# Substitutions in an antibody Fv against HypC

The target is the hydrogenase expression/formation protein HypC from Alphaproteobacteria.

Target sequence: MCMGIPMKVREVGFGYAVCDDRGAERIIDTMLVGEVKQDDWLLVFIDAAREVIAEEDALKIRDALKAVQLAMIGDGNLDHLFADLTNVAPAQSDK

Starting Fv, numbered sequentially along each chain: VH: EVQLVESGGGLVQPGGSLRLSCAASGFTFLYAILHWVRQAPGKGLEWVSAILLLFGSTYYADSVKGRFTISRDNSKNTLYLQMNSLRAEDTAVYYCARQRISPDKALRYLDVWGQGTLVTVSS VL: DIQMTQSPSSLSASVGDRVTITCQASQDNGNEVNWYQQKPGKAPKLLIYDTSSLYTGVPSRFSGSGSGTDFTFTISSLQPEDIATYYCQQTGSSTITFGQGTKVEIK

Structure prediction before any mutation:
């Protein structure tokens, strides 16, 4: 099960970043994305960044995730809906 | 008390192999990046390799890629460096060194060093 | 890759002298610089981290400053026990780079 969550980089370490995950700080593995900078947005799956994304896209994904969560109150099936949203980078079009 | 103790150095012929160990104690092993740094006789410090212990991600200097493998055994709090296809230019004292990691901020320095172990590659 | 160039490569000074070592990064990547002391036959020790922060237990005669590509390490009053080689160092996202070292001796 894989959920892509946009997280903003607070600080850059060696091979990792300290990121904001909805108000909580998390250590995110950055090996796959290489060079990252403070204030970059990362698309994070579990504990690893898969992509550096534009802030505009990150905010759209975050807002979409909030809307899905609100619609699914009490539903444990969030991971399924989130997986559909992981195609945002090529999907300037609807999916 | 935080300690790093290297072992496994010695004399080896060119083309040979050697495995170094670094025993760690006095800190939470997973919340570190452990590095190998070497120093050829009379020369400066040269970074060799690192492992981010939390995730197992590995990093290598270009000069050793494909020949050296960094690894660890979390149950023994031990870092390893497997060195293959050794050459005379690999002759050095090999140090292990700790970089702490923290969710609060990125720590970017090597705060604890071992005493080093000598590797001599000679015919 | 960032290269770190230290100046001078070696120096001799008298006890009590002010000693200054410089370190220049080949490009400005926004990174801080750390300074290590290595006495003969011993492992390196961290003295200064993040350009100007004194590591725990390090005497106050050691200091650091700089920004961008130009960084300075200073010993305000050289002591006999400060005979050592000093290294600057930066941490990138996937590499670590040391300067070539500066050997400090007493006249």
């Amino acid at each position: 099960m894989c959920m892509g969550i946009p997280m903003k980089v607070r600080e850059v370490g060696f091979g990792y970043a300290v990121c904001d995950d909805r108000g909580a700080e998390r250590i995110i593995d950055t090996m796959l994305v290489g060079e990252v900078k403070q204030d970059d947005w990362l698309l994070v799956f579990i504990d690893a960044a898969r992509e550096v994304i534009a802030e505009e896209d990150a905010l759209k994904i975050r807002d979409a995730l909030k809307a899905v969560q609100l619609a699914m109150i009490g539903d444990g099936n969030l991971d399924h809906l989130f997986a559909d949203l992981t195609n945002v980078a090529p999907a300037q079009s609807d999916k | 008390e935080v300690q790093l103790v290297e072992s496994g150095g010695g004399l080896v012929q060119p083309g040979g192999s050697l495995r170094l160990s670094c025993a760690a104690s006095g800190f939470t092993f997973l919340y570190a990046i452990l590095h190998w740094v070497r120093q050829a006789p009379g020369k400066g410090l040269e970074w060799v390799s690192a492992i981010l212990l939390l995730f197992g991600s590995t990093y290598y200097a270009d000069s050793v890629k494909g020949r050296f493998t960094i690894s660890r055994d979390n149950s023994k709090n031990t870092l390893y460096l497997q060195m293959n296809s050794l050459r005379a230019e690999d002759t050095a004292v090999y140090y292990c060194a700790r970089q702490r990691i923290s969710p609060d901020k990125a720590l970017r320095y090597l705060d604890v060093w071992g005493q080093g172990t000598l590797v001599t590659v000679s015919s | 890759d960032i290269q770190m160039t230290q100046s001078p490569s070696s120096l001799s000074a008298s006890v009590g002298d002010r000693v200054t070592i410089t370190c220049q990064a080949s490009q400005d990547n926004g990174n801080e610089v750390n300074w290590y002391q290595q006495k003969p036959g011993k492992a390196p020790k961290l003295l200064i981290y993040d350009t100007s922060s004194l590591y725990t237990g390090v005497p106050s005669r050691f200091s650091g400053s700089g920004s961008g590509t130009d960084f300075t390490f200073t010993i305000s009053s050289l002591q006999p026990e400060d005979i050592a080689t000093y290294y600057c160092q930066q941490t990138g996202s996937s590499t670590i780079t040391f300067g070539q070292g500066t050997k400090v001796e007493i006249k």

All the structures and outcomes described here are computed predictions, not laboratory measurements.

## Step 1: VH F55I/D104Y

The VH F55I/D104Y change is predicted to be about neutral for binding. The starting Fv has no reliable placement on HypC, so there are no old contacts to compare. In the variant, I55 in CDR-H2 rests against target V68, and Y104 in CDR-H3 grazes target L70. These hydrophobic pairings bring no clear gain, and the starting Fv remains the best design so far.

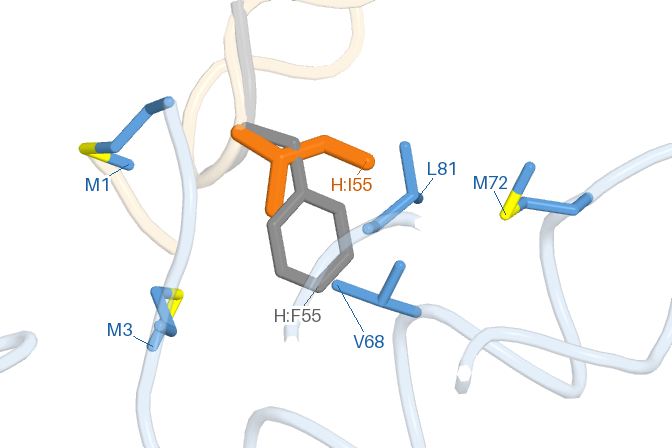
VH F55I near target M3, V68 and M72, with the old binder overlaid on the new pose, the old side chain gray, the new one orange and target residues blue. Each close-up shows one of several predicted models, with close polar atoms joined by dashes; the text counts only contacts that most of the models share.

## Step 2: VH I33L/D104E

If VH I33L/D104E is made, the binder is expected to bind about equally well. Both substitutions are conservative: position 33 in CDR-H1 keeps its size but moves its branch point, while 104 keeps its negative charge on a longer arm. The pose stays uncertain, and neither is kept.

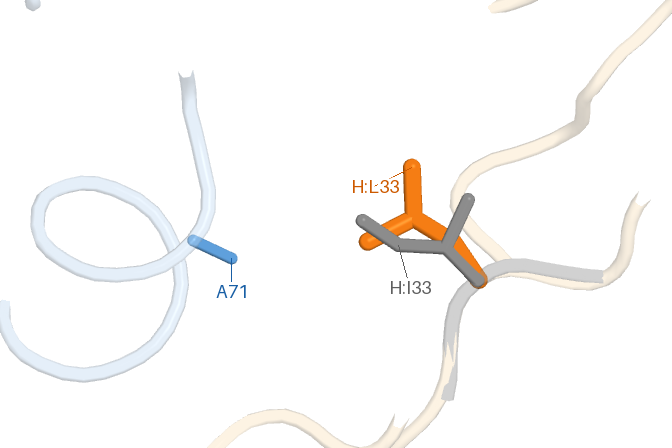
VH I33L near target A71, with the old binder overlaid on the new pose.

## Step 3: VH H35V/VL S93R

After VH H35V/VL S93R, the binder is predicted to bind more loosely. CDR-H1 trades an imidazole for a small aliphatic group, and CDR-L3 gains a long, positively charged side chain. Neither version docks convincingly, so contacts cannot explain the loss. The pair is dropped.

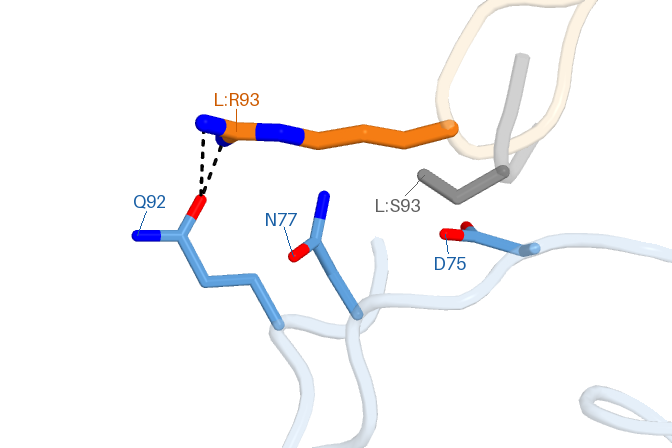
VL S93R near target D75, N77 and Q92, with the old binder superposed.

## Step 4: VH F55R/VL S93I

With VH F55R/VL S93I, predicted binding goes down. A charge replaces the aromatic ring in CDR-H2, while a branched hydrophobe replaces the serine in CDR-L3. With the placement still unresolved, I cannot say which matters, and we stay with the starting Fv.

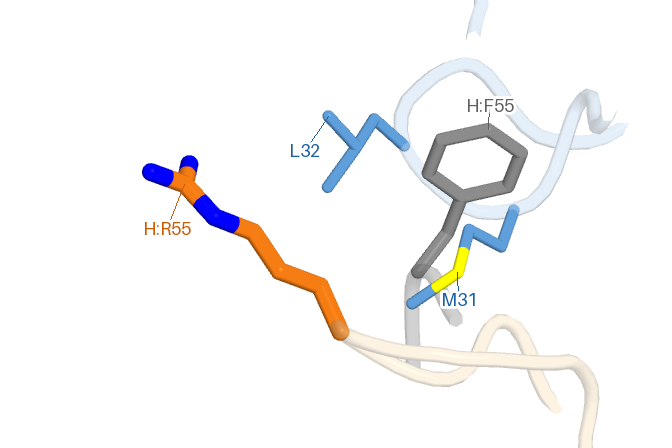
VH F55R near target M31 and L32, with the old binder superposed.

## Step 5: VH F55H/VL I96L

Under the VH F55H/VL I96L variant, the modelled interaction is disfavoured. Histidine keeps a flat ring at VH 55, though a smaller and more polar one, and leucine reshapes VL 96 in CDR-L3 without changing its volume. There are no dependable contacts to interpret, and both are discarded.

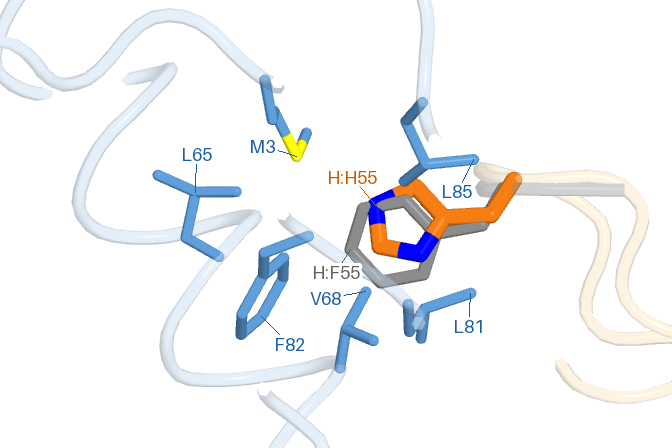
VH F55H near target L65, V68, L81 and F82, with the old binder overlaid.

## Step 6: VH R100Y/S102G

The thing to know about VH R100Y/S102G is that it weakens the predicted interaction. CDR-H3 loses a positive charge and gains both an aromatic ring and a flexible glycine. The loop's shape could change, but the docking is too uncertain to show a cause. Neither substitution goes forward.

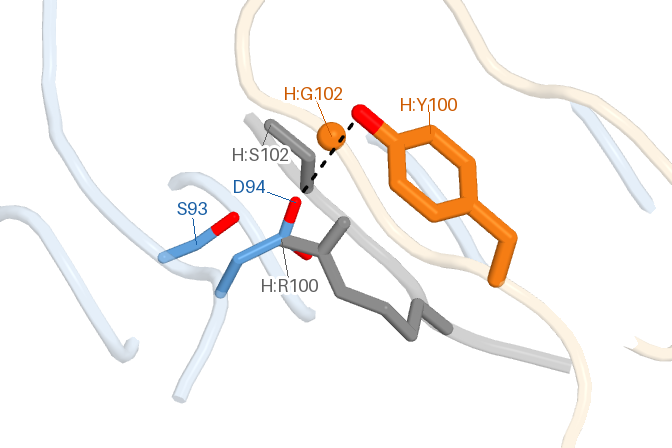
VH R100Y/S102G near target S93 and D94, with the old binder overlaid.

## Step 7: VH S57P/S102D

The VH S57P/S102D change is expected to hurt binding. Proline restricts the CDR-H2 backbone and removes an amide hydrogen, while aspartate adds a second acid close to VH D104 in CDR-H3. No trustworthy complex emerges to separate these effects, so both serines stay.

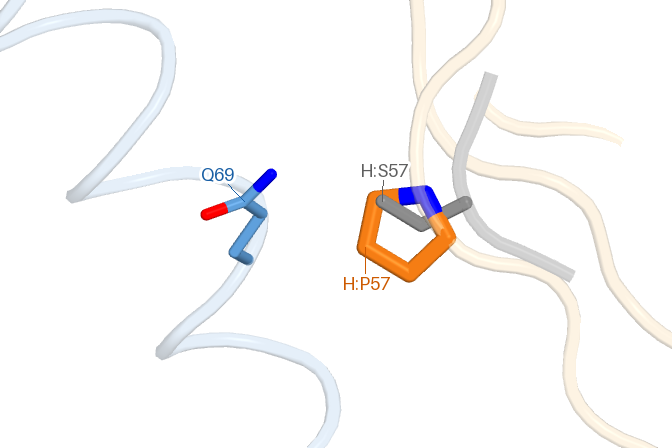
VH S57P near target Q69, with the old binder laid over the new pose.

## Step 8: VH R108F/VL G92Q

If VH R108F/VL G92Q is made, the binder is predicted to bind worse. CDR-H3 gives up a charged hydrogen-bond donor for a nonpolar ring, and CDR-L3 loses the backbone freedom of glycine. Neither position has identifiable partners before or after, and the pair is set aside.

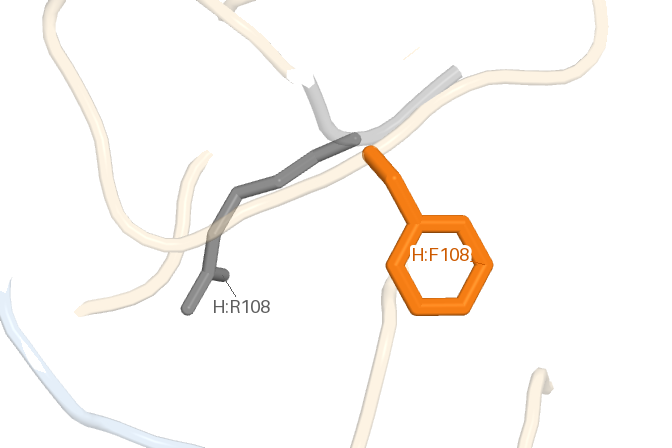
VH R108F with the old binder superposed and no target residue near enough to draw.

## Step 9: VH P103S/VL S93L

After VH P103S/VL S93L, predicted binding is looser. Serine lifts a backbone restraint in CDR-H3, and leucine adds nonpolar bulk to CDR-L3. The Fv still finds no definite site, leaving the decline unexplained. The starting sequence remains the best design so far.

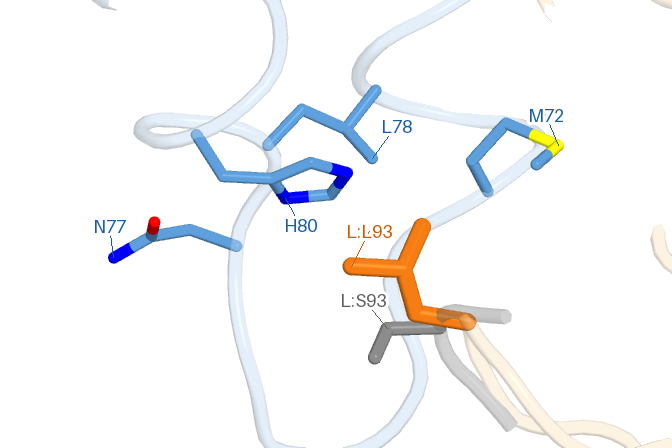
VL S93L near target M72, N77, L78 and H80, with the old binder superposed.

## Step 10: VH S57Y/Y59F

For VH S57Y/Y59F, computed binding falls. Both lie in CDR-H2, which gains a large ring at 57 and loses a hydroxyl at 59. The extra aromatic surface does not settle the Fv on the target, and the original residues are retained.

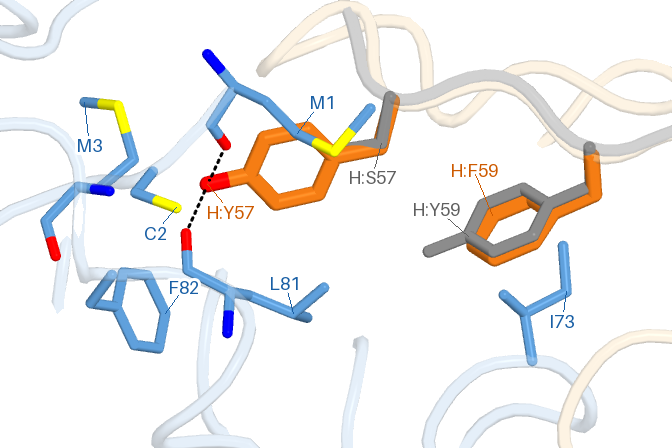
VH S57Y/Y59F near target M1, M3, I73 and F82, with the old binder overlaid.

## Step 11: VH F55H/S102G

Under VH F55H/S102G, the interaction is predicted to be disfavoured. The polar ring in CDR-H2 and the glycine in CDR-H3 have each appeared in a losing pair, but neither has been tested alone. The pose is again too doubtful to assign a cause, and both are dropped.

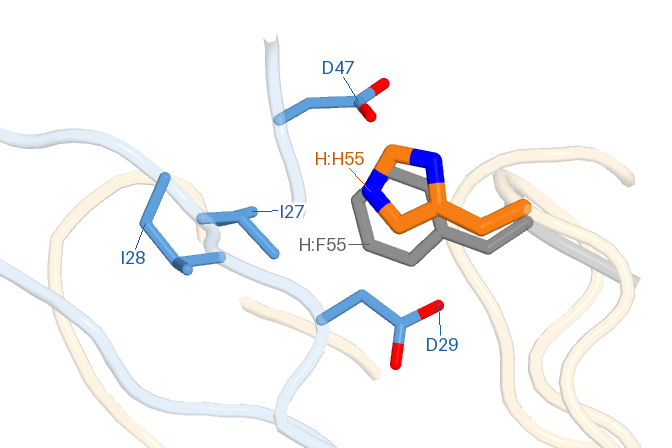
VH F55H near target I27, I28, D29 and D47.

## Step 12: VH I33F/VL T91Y

The effect of VH I33F/VL T91Y is to weaken the modelled interaction. Large aromatics replace β-branched residues in CDR-H1 and CDR-L3, at positions that often line the centre of an antibody's combining site. Crowding is conceivable, though there is no credible pose to confirm it. Neither is adopted.

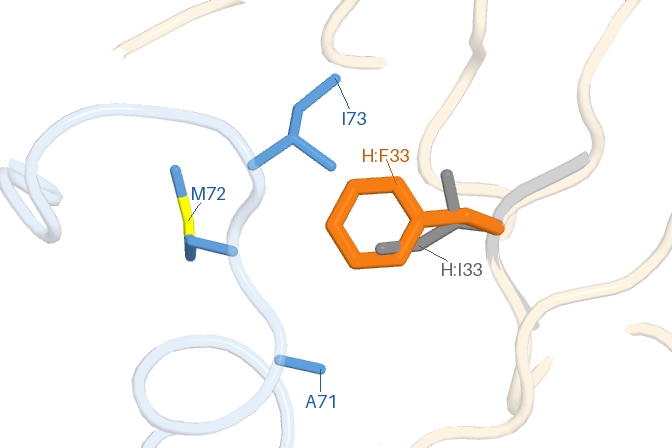
VH I33F near target A71, M72 and I73, with the old binder superposed.

## Step 13: VH I33E/R108V

The VH I33E/R108V change hurts predicted binding. An acid replaces a hydrophobe in CDR-H1, and CDR-H3 loses an arginine. That makes the Fv more negative against an already acidic target, which could be unhelpful, although no reliable contacts support the idea. The starting Fv stands.

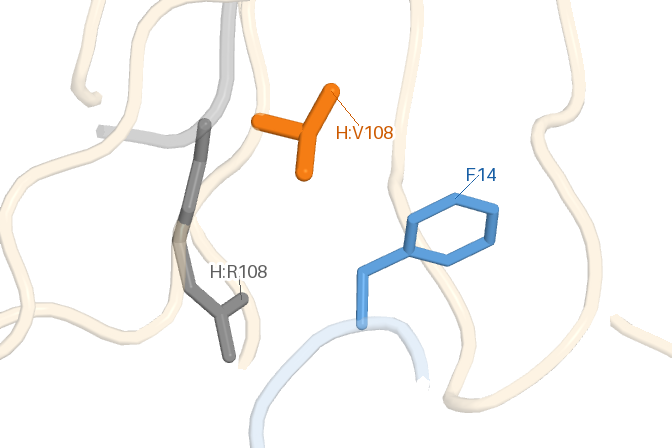
VH R108V near target F14, with the old binder overlaid.

## Step 14: VH A50S/A106W

With VH A50S/A106W in place, the binder is expected to bind worse. A hydroxyl appears at the base of CDR-H2, and an indole replaces a methyl group in CDR-H3. The uncertain docking reveals no reason for the drop, and both alanines are kept.

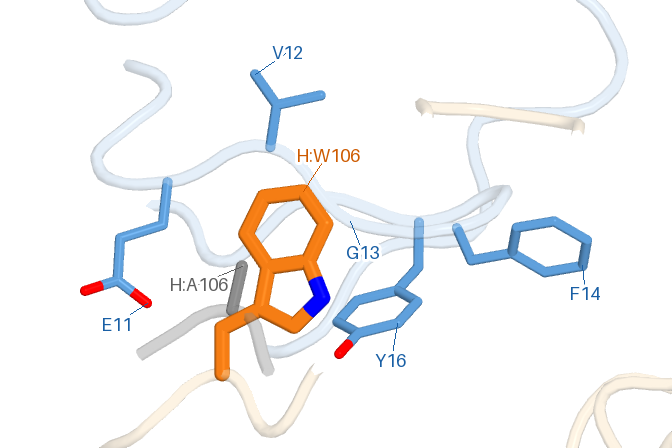
VH A106W near target E11, V12, G13, F14 and Y16.

## Step 15: VH F55L/A106V

After VH F55L/A106V, the binder is predicted to hold the target more loosely. Both sites stay hydrophobic, but CDR-H2 loses its phenyl ring at 55 and CDR-H3 gains β-branching at 106. No firm contacts account for the result, and the starting Fv is still the best design so far.

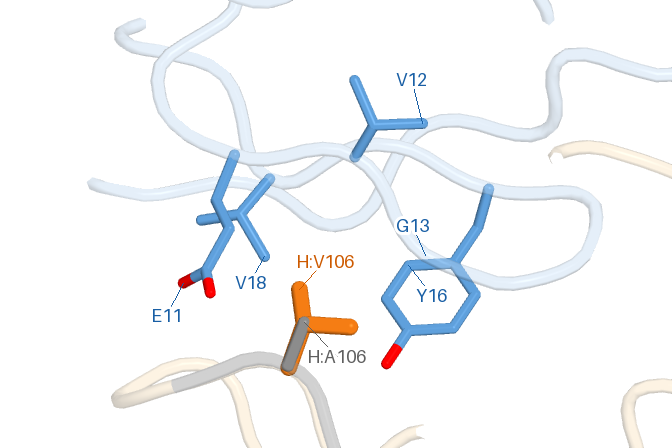
VH A106V near target E11, V12, Y16 and V18, with the old binder superposed.

## Step 16: VH I33V/VL S93Q

With VH I33V/VL S93Q, predicted binding goes up sharply. Where the starting Fv had no settled position, this one has a defined site. VH V33 in CDR-H1 sits against target F14. Valine keeps isoleucine's β-branch with one carbon fewer, and may leave room for the ring that the leucine, phenylalanine and glutamate tried here would not.

VL Q93 in CDR-L3 lies against target V12 and E35 and hydrogen-bonds to the backbone of target V36, while its own backbone bonds to that of target G15. Glutamine reaches further than serine and offers a neutral polar tip, which arginine, isoleucine and leucine lack, so it plausibly suits this exposed main chain. Neither substitution is tested alone, and the gain belongs to the pair. Both are carried forward in the new best design so far.

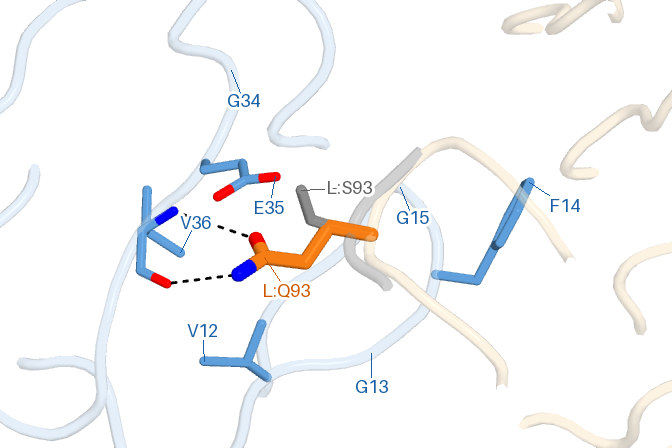
VL S93Q near target V12, F14, G15, E35 and V36.

## Step 17: VH I101V/P103V

Under the VH I101V/P103V variant, the predicted interaction is favoured over that of the step 16 design. In CDR-H3, I101 already meets target Y16, and the smaller V101 keeps that contact while also engaging target I27. P103 only brushes target V18, E25 and I27, whereas V103 sits properly against E25, R26 and I27.

These target residues lie on β-strands. My reading is that compact valines, together with release of the proline restraint, let the loop settle closer to the sheet, though their contributions cannot be separated. Both are kept.

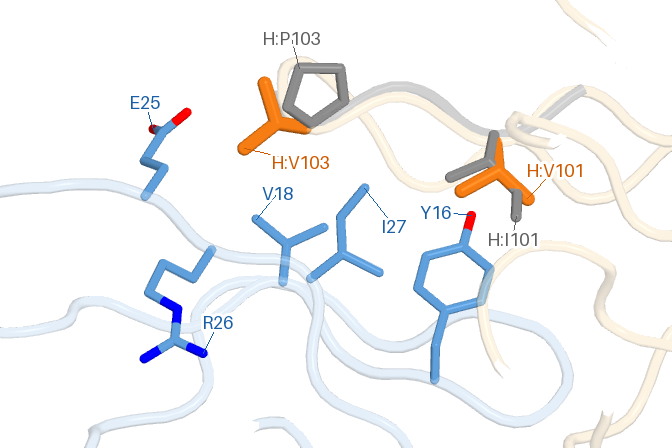
VH I101V/P103V near target Y16, V18, E25, R26 and I27.

## The final design

The best design overall carries VH I33V/I101V/P103V and VL S93Q. It is predicted to bind far better than the starting Fv, with a confidently modelled interface.

Final sequence: VH: EVQLVESGGGLVQPGGSLRLSCAASGFTFLYAVLHWVRQAPGKGLEWVSAILLLFGSTYYADSVKGRFTISRDNSKNTLYLQMNSLRAEDTAVYYCARQRVSVDKALRYLDVWGQGTLVTVSS VL: DIQMTQSPSSLSASVGDRVTITCQASQDNGNEVNWYQQKPGKAPKLLIYDTSSLYTGVPSRFSGSGSGTDFTFTISSLQPEDIATYYCQQTGQSTITFGQGTKVEIK

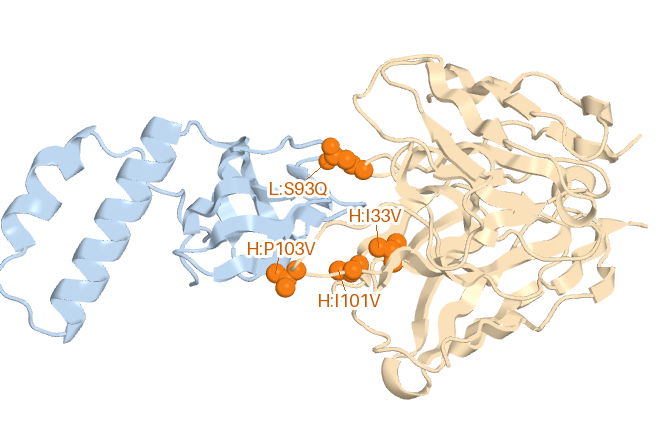
The whole final complex, with the target pale blue, the binder pale orange and side chains that differ from the start as orange spheres.

## What HypC wants from a binder

Above all, the predictions favour a snug, largely hydrophobic pocket for target F14, which projects from a loop between two glycines. VH V33, H35, W47, A50 and Y59 surround it together with VL T91 and I96. Small side chains at VH 33, VH 50 and VL 91 appear to make the space, with larger ones forming the walls. Beside the pocket, the models favour glutamine at VL 93 for reaching the backbone of target V36. VH R108 bonds to the backbone of target V12, and VH A106 sits against target E11, bonding to it through its own main chain.

The neighbouring sheet appears to want nonpolar cover. Target I27 is met by VH Y31, L54, F55, V101 and V103, and target Y16 by VH L52 and V101. VH F55 also reaches target D29 and D47, while VH S57 and Y59 cover target M31. One possible liability remains, since VH D104 lies near the like-charged target E25. No substitution at 104 is tested once this interface has formed.

The predictions argue against bulk or charge in the F14 pocket, enlarging VH A106, removing VH R108, and putting arginine or a hydrophobe at VL 93. They also offer no reason to give up the phenyl ring at VH 55. These cautions are tentative, because each comes from a paired substitution in an Fv that had no settled pose. The best-supported choice is compact valines at VH 33, 101 and 103, combined with glutamine at VL 93.